The target is a hemerythrin-like domain-containing protein from Rhodospirillaceae.

Target sequence: MGAWHDGMKVGIEQIDEDHRGLFSILHELDLAIHSGTFVGTEALADILCRMEAYARIHFSREEETQREVGYEGYEENRRQHTELLRTLEAFILRFRAEQVDDPRVTAETIRSFLMVWISEHIVKVDRKMRGRILPWSG

Starting nanobody, numbered sequentially along the chain: QVQLQESGGGLVQAGGSLRLSCKASGITISNNIMTWYRQAPGKERELVALISKDGTTDTVDSVKGRFTISRDNVQNTVYLEMNNLKPEDTAVYYCNALDLLTALTYWGQGTQVTVSS

Folding the sequences together gives this model.
């Protein structure tokens, strides 16, 4: 499984801090899934809810930066952000309604999906935005 | 009705290879996250490999370099190529589909893989 490392930096301090926060919440989810005692579907939903809230703020910042630098992939990236947020909301609702078969396994699949998604997203942003934004311009 | 049917399991000697197949009906595999899980006797079910909607794959460290997940969207089938099999790979292998729009999951019935020393 992937984790945060310095190679994931994109050179924009607030965006890099947001990415670290996202991985921190994923780590909380991982601990909840692999604990010796099942934490319950409400606890899983609460962690995903914090992920959704954090991601929403981060995506807004990232999209604003993309507009400022004229990132040609802005519209597609915004669409992908919207889809991820809708996915998180769907899982939150199902966990809270206790409408998930084998909730530990489902949460593990979601956690693995999110890890891959976020890691790939950071790489794509890094490749397209590096050098367009001066580190000290704020 | 959604159905996932695994096949390709069996008895194999250590060092050998198997290819598992998961044929899906009632869903389109490229619109889902497709995952292989396994469960050895007395152990919890564990994730083995995942393929995302866009074709990106991931595998757990214990099988990295030995197992490869892939798919054929025309045949609506997901594969798990298993090479250099070890006795600790002995388990029932399950195919799983996760629909990201509805948050619904679907499971196959599993196929037994037994690796003898």
């Amino acid at each position: 499984m992937g984790a945060w490392h310095d190679g994931m930096k994109v050179g924009i301090e607030q965006i890099d801090e947001d990415h670290r926060g996202l991985f921190s919440i994923l780590h909380e989810l991982d601990l909840a899934i692999h604990s010796g005692t099942f934490v319950g579907t409400e606890a899983l939903a609460d962690i995903l809810c914090r992920m959704e809230a954090y991601a929403r703020i981060h995506f807004s910042r990232e999209e604003e930066t993309q507009r400022e630098v004229g990132y040609e992939g802005y519209e597609e990236n915004r669409r992908q952000h919207t889809e991820l947020l809708r996915t998180l909301e769907a899982f939150i609702l199902r966990f809270r309604a206790e409408q998930v078969d084998d909730p530990r396994v489902t949460a593990e699949t979601i956690r693995s999906f999110l890890m891959v998604w976020i890691s790939e997203h950071i790489v794509k942003v890094d490749r397209k935005m590096r050098g367009r934004i001066l580190p000290w311009s704020g | 009705q959604v159905q996932l049917q695994e096949s390709g399991g069996g008895l194999v000697q250590a060092g050998g290879s198997l290819r598992l197949s998961c044929k899906a009906s009632g869903i389109t595999i490229s619109n889902n996250i497709m995952t292989w899980y396994r469960q050895a006797p007395g152990k919890e079910r564990e994730l083995v490999a995942l393929i995302s909607k866009d074709g990106t794959t991931d595998t757990v460290d214990s099988v990295k370099g030995r197992f490869t997940i892939s798919r054929d969207n025309v045949q609506n089938t997901v594969y798990l190529e298993m090479n250099n099999l070890k006795p600790e790979d002995t388990a029932v292998y399950y195919c799983n589909a996760l629909d990201l729009l509805t948050a619904l999951t679907y499971w196959g019935q599993g196929t037994q893989v037994t690796v003898s020393s």

All the structures and binding effects that follow come from computation, and none has been measured.

What does Leu50→Ile do, in the nanobody's CDR2, where the leucine rests against the target's Ser112? The mutant ranks about the same as the starting design, which remains the incumbent, the best design so far. Isoleucine keeps Ser112 and also reaches the target's Phe113. The two side chains are equal in size and similarly hydrophobic, so this site probably cares little about where the branch falls.

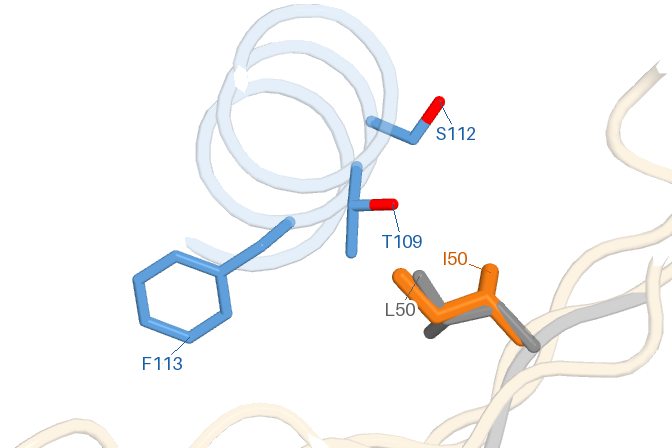
Leu50→Ile is shown with the old side chain in gray, the new one in orange, and the target's Thr109, Ser112 and Phe113 in blue. Only one of the repeated predictions is pictured each time, with dashes for its possible hydrogen bonds; only those that persist from model to model count as bonds in the text.

How does Leu100→Met fare in CDR3? This leucine lies against the target's Thr87 and Phe113, and its backbone hydrogen-bonds to Thr87. The mutant ranks better and becomes the incumbent. Methionine preserves those interactions, while in CDR2 the nanobody's Ser52 now meets Phe113 and its Lys53 meets the target's Glu83. A flexible, unbranched side chain may fit more easily beside the aromatic ring, letting the neighboring loop settle closer.

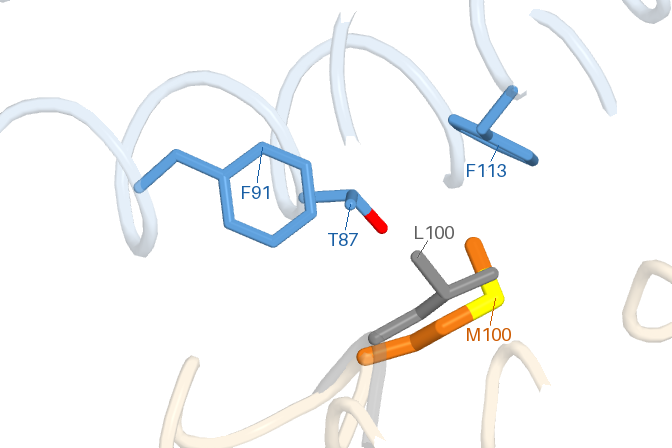
Leu100→Met appears alongside Thr87, Phe91 and Phe113 of the target.

What happens with Ala103→Gly, which removes a CDR3 methyl group nestled among the target's Ala90, Phe91 and Arg94? It ranks far worse, and the alanine stays. Glycine only grazes Phe91 and Arg94, and the contact between the nanobody's Lys53 and the target's Glu83 disappears. Lost packing and a more flexible backbone could both contribute in this particular design, though the contacts alone do not account for so large a drop.

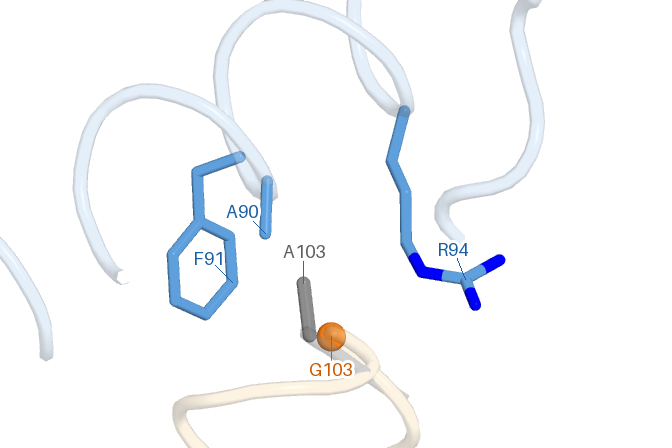
A close-up shows Ala103→Gly with the target's Ala90, Phe91 and Arg94.

And Thr56→Ser, at a CDR2 position that leans on the target's Val116 and Glu120? This mutant ranks better, so it takes over as the incumbent, carrying Met100 with it. Serine makes only faint contact with either residue, and Lys53 of the nanobody loses Glu83 here too. The contacts do not explain the gain. One possibility is that threonine's methyl group slightly crowds the target, and serine relieves this while keeping the hydroxyl.

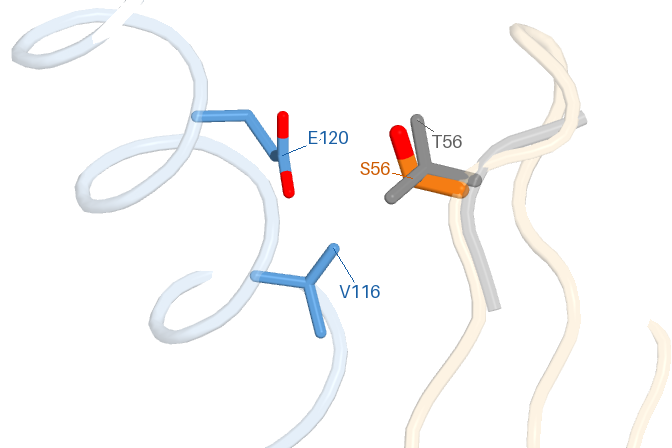
Thr56→Ser is seen next to Val116 and Glu120 of the target.

What comes of Thr102→Trp in CDR3, where the incumbent's threonine just brushes the target's Arg94? The result ranks worse and is set aside. Residue 102 gains a backbone hydrogen bond to Arg94, but the large indole ring finds nothing to lie against, and the nanobody's Leu98 loses touch with the target's Thr106 and Ile110. The likely lesson is that bulk without a pocket to receive it can disturb the rest of a loop.

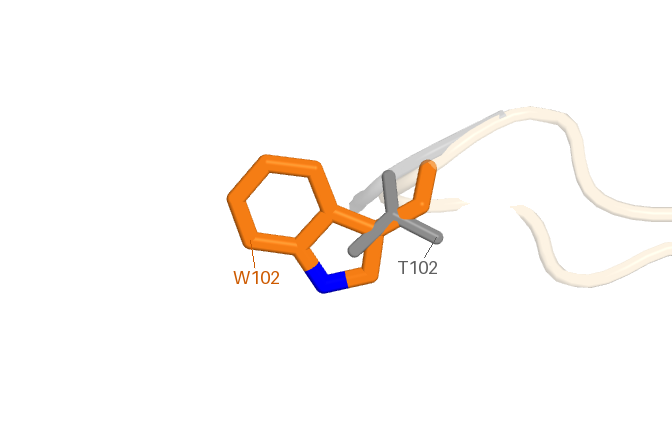
Thr102→Trp is shown with no target residue near enough to be drawn.

How about Ala103→Ser, given that this CDR3 alanine sits against the target's Phe91 and Arg94 in the incumbent? Serine ranks far worse, so alanine is retained. The same neighbors remain in contact, while the nanobody's Leu98 slips away from the target's Ile110. A hydroxyl pressed toward a phenyl ring gives up water without gaining a good hydrogen-bonding partner, which may be why such a small addition costs so much.

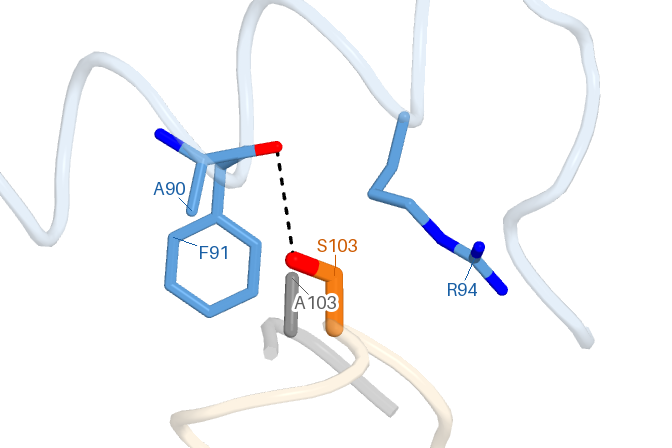
The view centers on Ala103→Ser, with the target's Ala90, Phe91 and Arg94 around it.

Where does Leu50→Tyr land, replacing a CDR2 leucine that now touches both Ser112 and Phe113 of the target? It ranks far worse than the incumbent. Tyrosine keeps both neighbors and extends to the target's Val116, but elsewhere the nanobody's Ser52 loses Phe113 and its Leu98 loses Ile110. The rigid ring probably takes up more room than the site offers and shifts the surrounding interface. A residue can touch more of the target while the design as a whole fits less well.

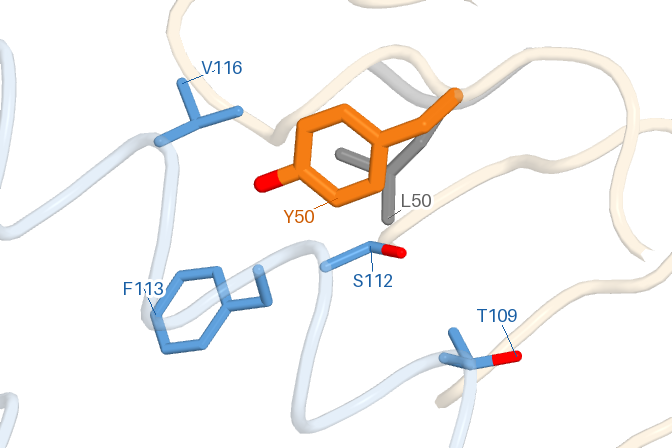
Leu50→Tyr is drawn with Thr109, Ser112, Phe113 and Val116 of the target.

What is the effect of Leu101→Phe, at a CDR3 position that only skims the target's Ala90? The ranking is essentially unchanged, and the incumbent stands. Phenylalanine lightly brushes the target's Glu83 as well as Ala90, without settling against either. This side chain seems to lie at the rim of the interface, where a larger hydrophobic group has little surface to bury.

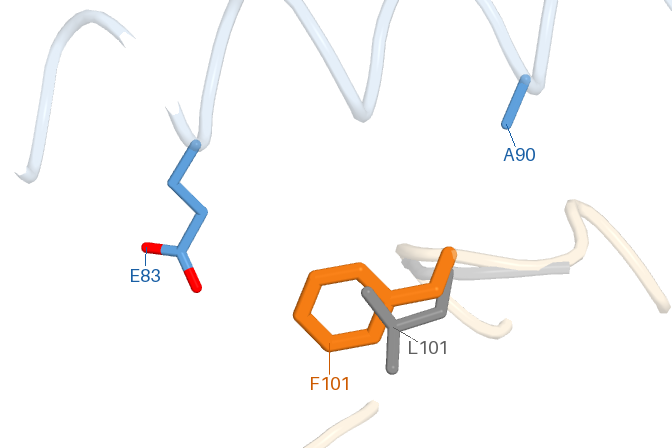
Leu101→Phe appears with the target's Glu83 and Ala90.

What if the same leucine, with its slight touch on the target's Ala90, turns polar through Leu101→Asn? The mutant ranks level with the incumbent and is not adopted. Asparagine has the same marginal contact with Ala90. If leucine were buried here, an amide should carry a penalty, so the tie suggests a position that mostly faces solvent.

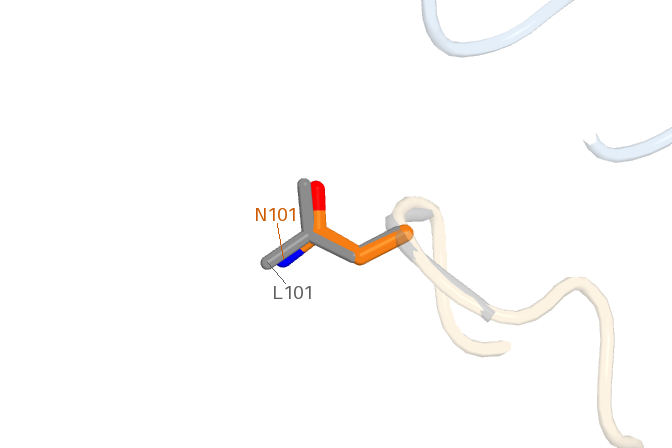
In this close-up of Leu101→Asn, no target residue lies within drawing range.

How does Leu101→Met compare, putting a flexible chain in place of that CDR3 leucine near the target's Ala90? It too ranks about the same, leaving leucine in place. Methionine likewise only grazes Ala90. The substitution that helps at the nanobody's position 100 does nothing one residue along, presumably because flexibility pays only where there is a surface to mold to.

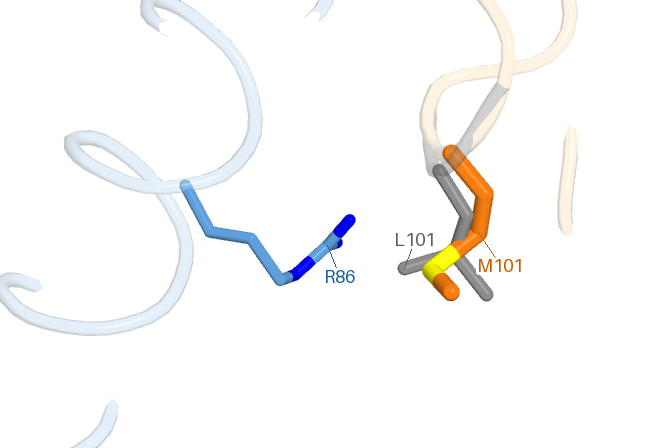
Leu101→Met is shown near Arg86 of the target.

What does Leu50→His bring to the CDR2 site where leucine contacts the target's Ser112 and Phe113? This mutant ranks far worse and is dropped. Histidine stays against Ser112 and forms a hydrogen bond with it, but gives up Phe113, and the nanobody's Leu98 again parts from the target's Ile110. The new bond apparently cannot make up for the poorer hydrophobic fit. Taken with isoleucine and tyrosine, this points to a site suited to a medium aliphatic side chain and unsuited to rings that carry polar atoms.

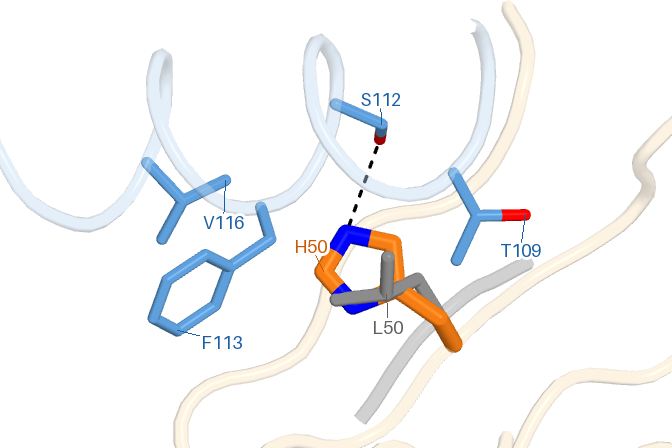
Leu50→His is pictured beside the target's Thr109, Ser112, Phe113 and Val116.

What follows from Thr105→Glu in CDR3, where the nanobody's threonine rests against the target's Thr106? The mutant ranks better and is the new incumbent, with Ser56 and Met100 still in place. Glutamate maintains the contact with Thr106 and adds a hydrogen bond to it. Its longer chain probably brings an acceptor within reach of a partner that threonine can only lean on. Unlike histidine at position 50, it gains the bond without surrendering a neighbor.

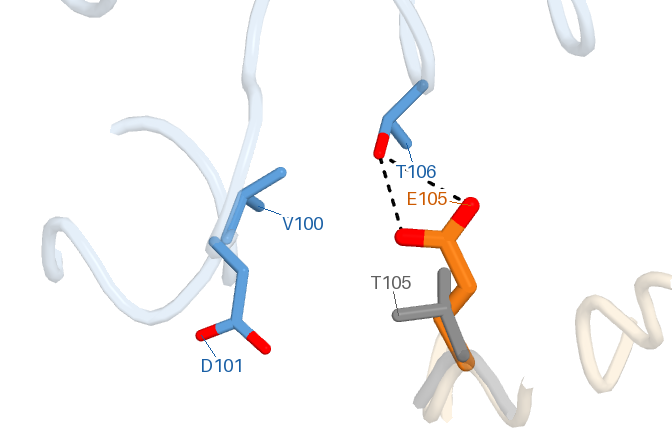
Thr105→Glu is displayed with Val100, Asp101 and Thr106 of the target.

How does the interface respond to Leu98→Ile, at a CDR3 residue bedded against the target's Phe91, Thr106 and Thr109? There is no real change in rank, and leucine is kept. Isoleucine holds Phe91 and Thr109 but lets go of Thr106, while the nanobody's Met100 no longer lies against the target's Thr87. Keeping a hydrophobic group of the same size beside Phe91 may matter more than those details. The incumbent's Leu98 also does without the target's Ile110, so losing that contact is unlikely to explain the earlier setbacks on its own.

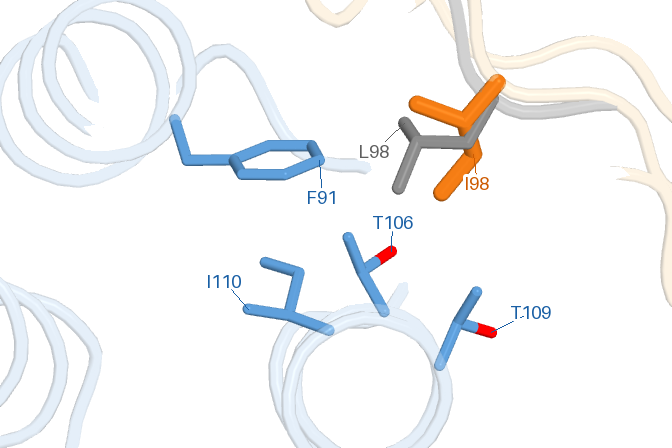
Leu98→Ile is seen among the target's Phe91, Thr106, Thr109 and Ile110.

What about Leu104→Ala, which shortens a CDR3 side chain lying against the target's Arg94? The mutant roughly ties with the incumbent and does not replace it. Alanine retains only a trace of the contact. Arginine is long, mobile and usually exposed to water, so leucine's packing against it probably contributes little to predicted binding.

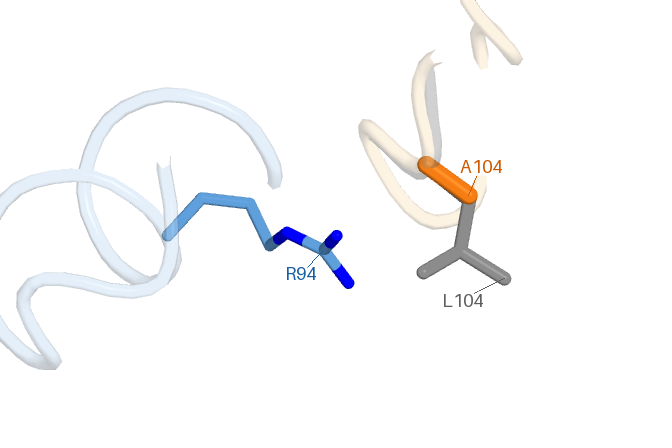
A close-up presents Leu104→Ala with the target's Arg94.

And how does Leu104→Val rank, with a short branched side chain replacing that leucine beside the target's Arg94? It comes out about the same, and the incumbent is unchanged. Valine also makes only glancing contact with Arg94. With alanine, valine and leucine ranking alike, side-chain size seems unimportant here, at least across this aliphatic range.

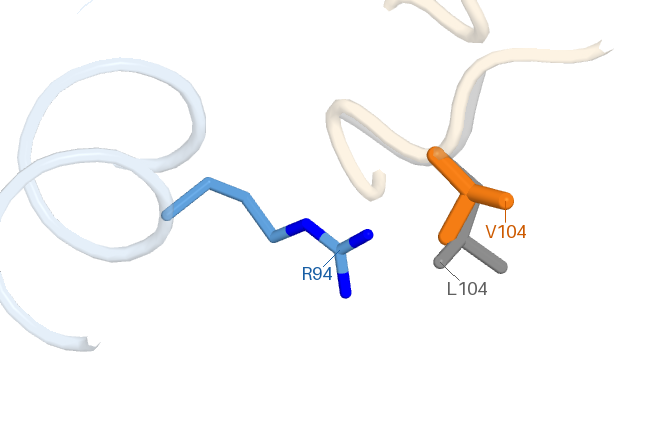
Leu104→Val is drawn next to Arg94 of the target.

What does Ala103→Gly do in a design that now carries Ser56 and Glu105? Here the CDR3 alanine contacts the target's Ala90, Phe91 and Arg94, and its backbone hydrogen-bonds to Arg94. This time the mutant ranks about the same, and alanine stays. Glycine only brushes those residues and the hydrogen bond is gone, so the contacts do not explain why a mutation that earlier ranks far worse is now tolerated. The intervening mutations may steady the complex enough to spare the methyl group, although neither is tested separately for this. A mutation's effect can depend on the design that receives it.

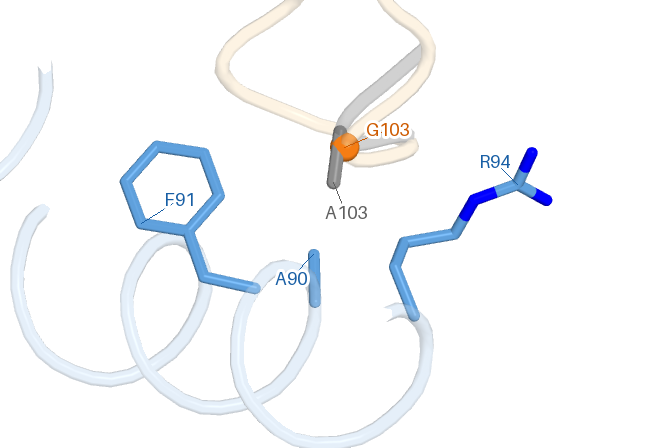
Ala103→Gly is shown in this design with the target's Ala90, Phe91 and Arg94.

The best design overall combines Thr56→Ser + Leu100→Met + Thr105→Glu. It ranks far better than the starting nanobody, and its interface is predicted with confidence.

Final sequence: QVQLQESGGGLVQAGGSLRLSCKASGITISNNIMTWYRQAPGKERELVALISKDGSTDTVDSVKGRFTISRDNVQNTVYLEMNNLKPEDTAVYYCNALDMLTALEYWGQGTQVTVSS

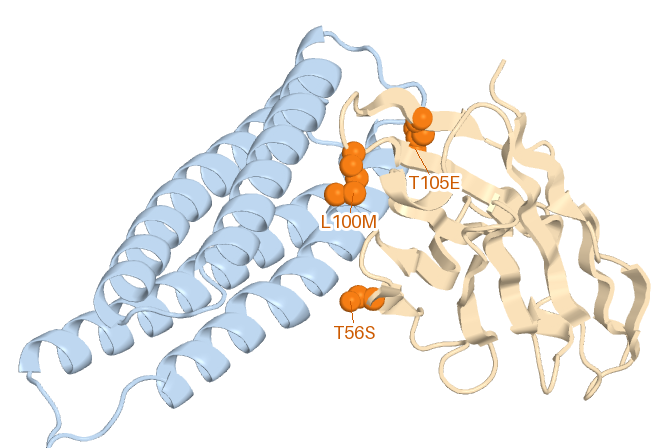
The whole final complex shows the target in pale blue and the nanobody in pale orange, with side chains that differ from the start as orange spheres.

So what does this target want from a binder? The predictions favor hydrophobic cover over a largely helical surface around its Phe91 and Phe113. In the final model, the nanobody's Ile33, Leu50, Ser52 and Met100 gather around Phe113, while Leu98 and Ala103 meet Phe91. The preferred side chains are leucine or isoleucine at 50 and 98, flexible methionine at 100, and small, nonpolar alanine at 103. The framework takes part too, though no mutant tests it: Tyr37 hydrogen-bonds to the target's Val105 and Thr109, Trp107 covers Val105, and Leu47 lies against Glu108.

Around that core, the predictions favor a small serine at the nanobody's position 56 and a glutamate at 105 that can bond to the target's Thr106. The final model also has a salt bridge from the nanobody's Lys53 to the target's Glu83, and hydrogen bonds from its Asp54 to His121 and its Asp58 to Ser112, whose individual worth is untested. Nanobody positions 101 and 104 accept every substitution tried. What the predictions disfavor is tyrosine or histidine at 50, tryptophan at 102 and serine at 103, while glycine at 103 is a risk that depends on the rest of the design.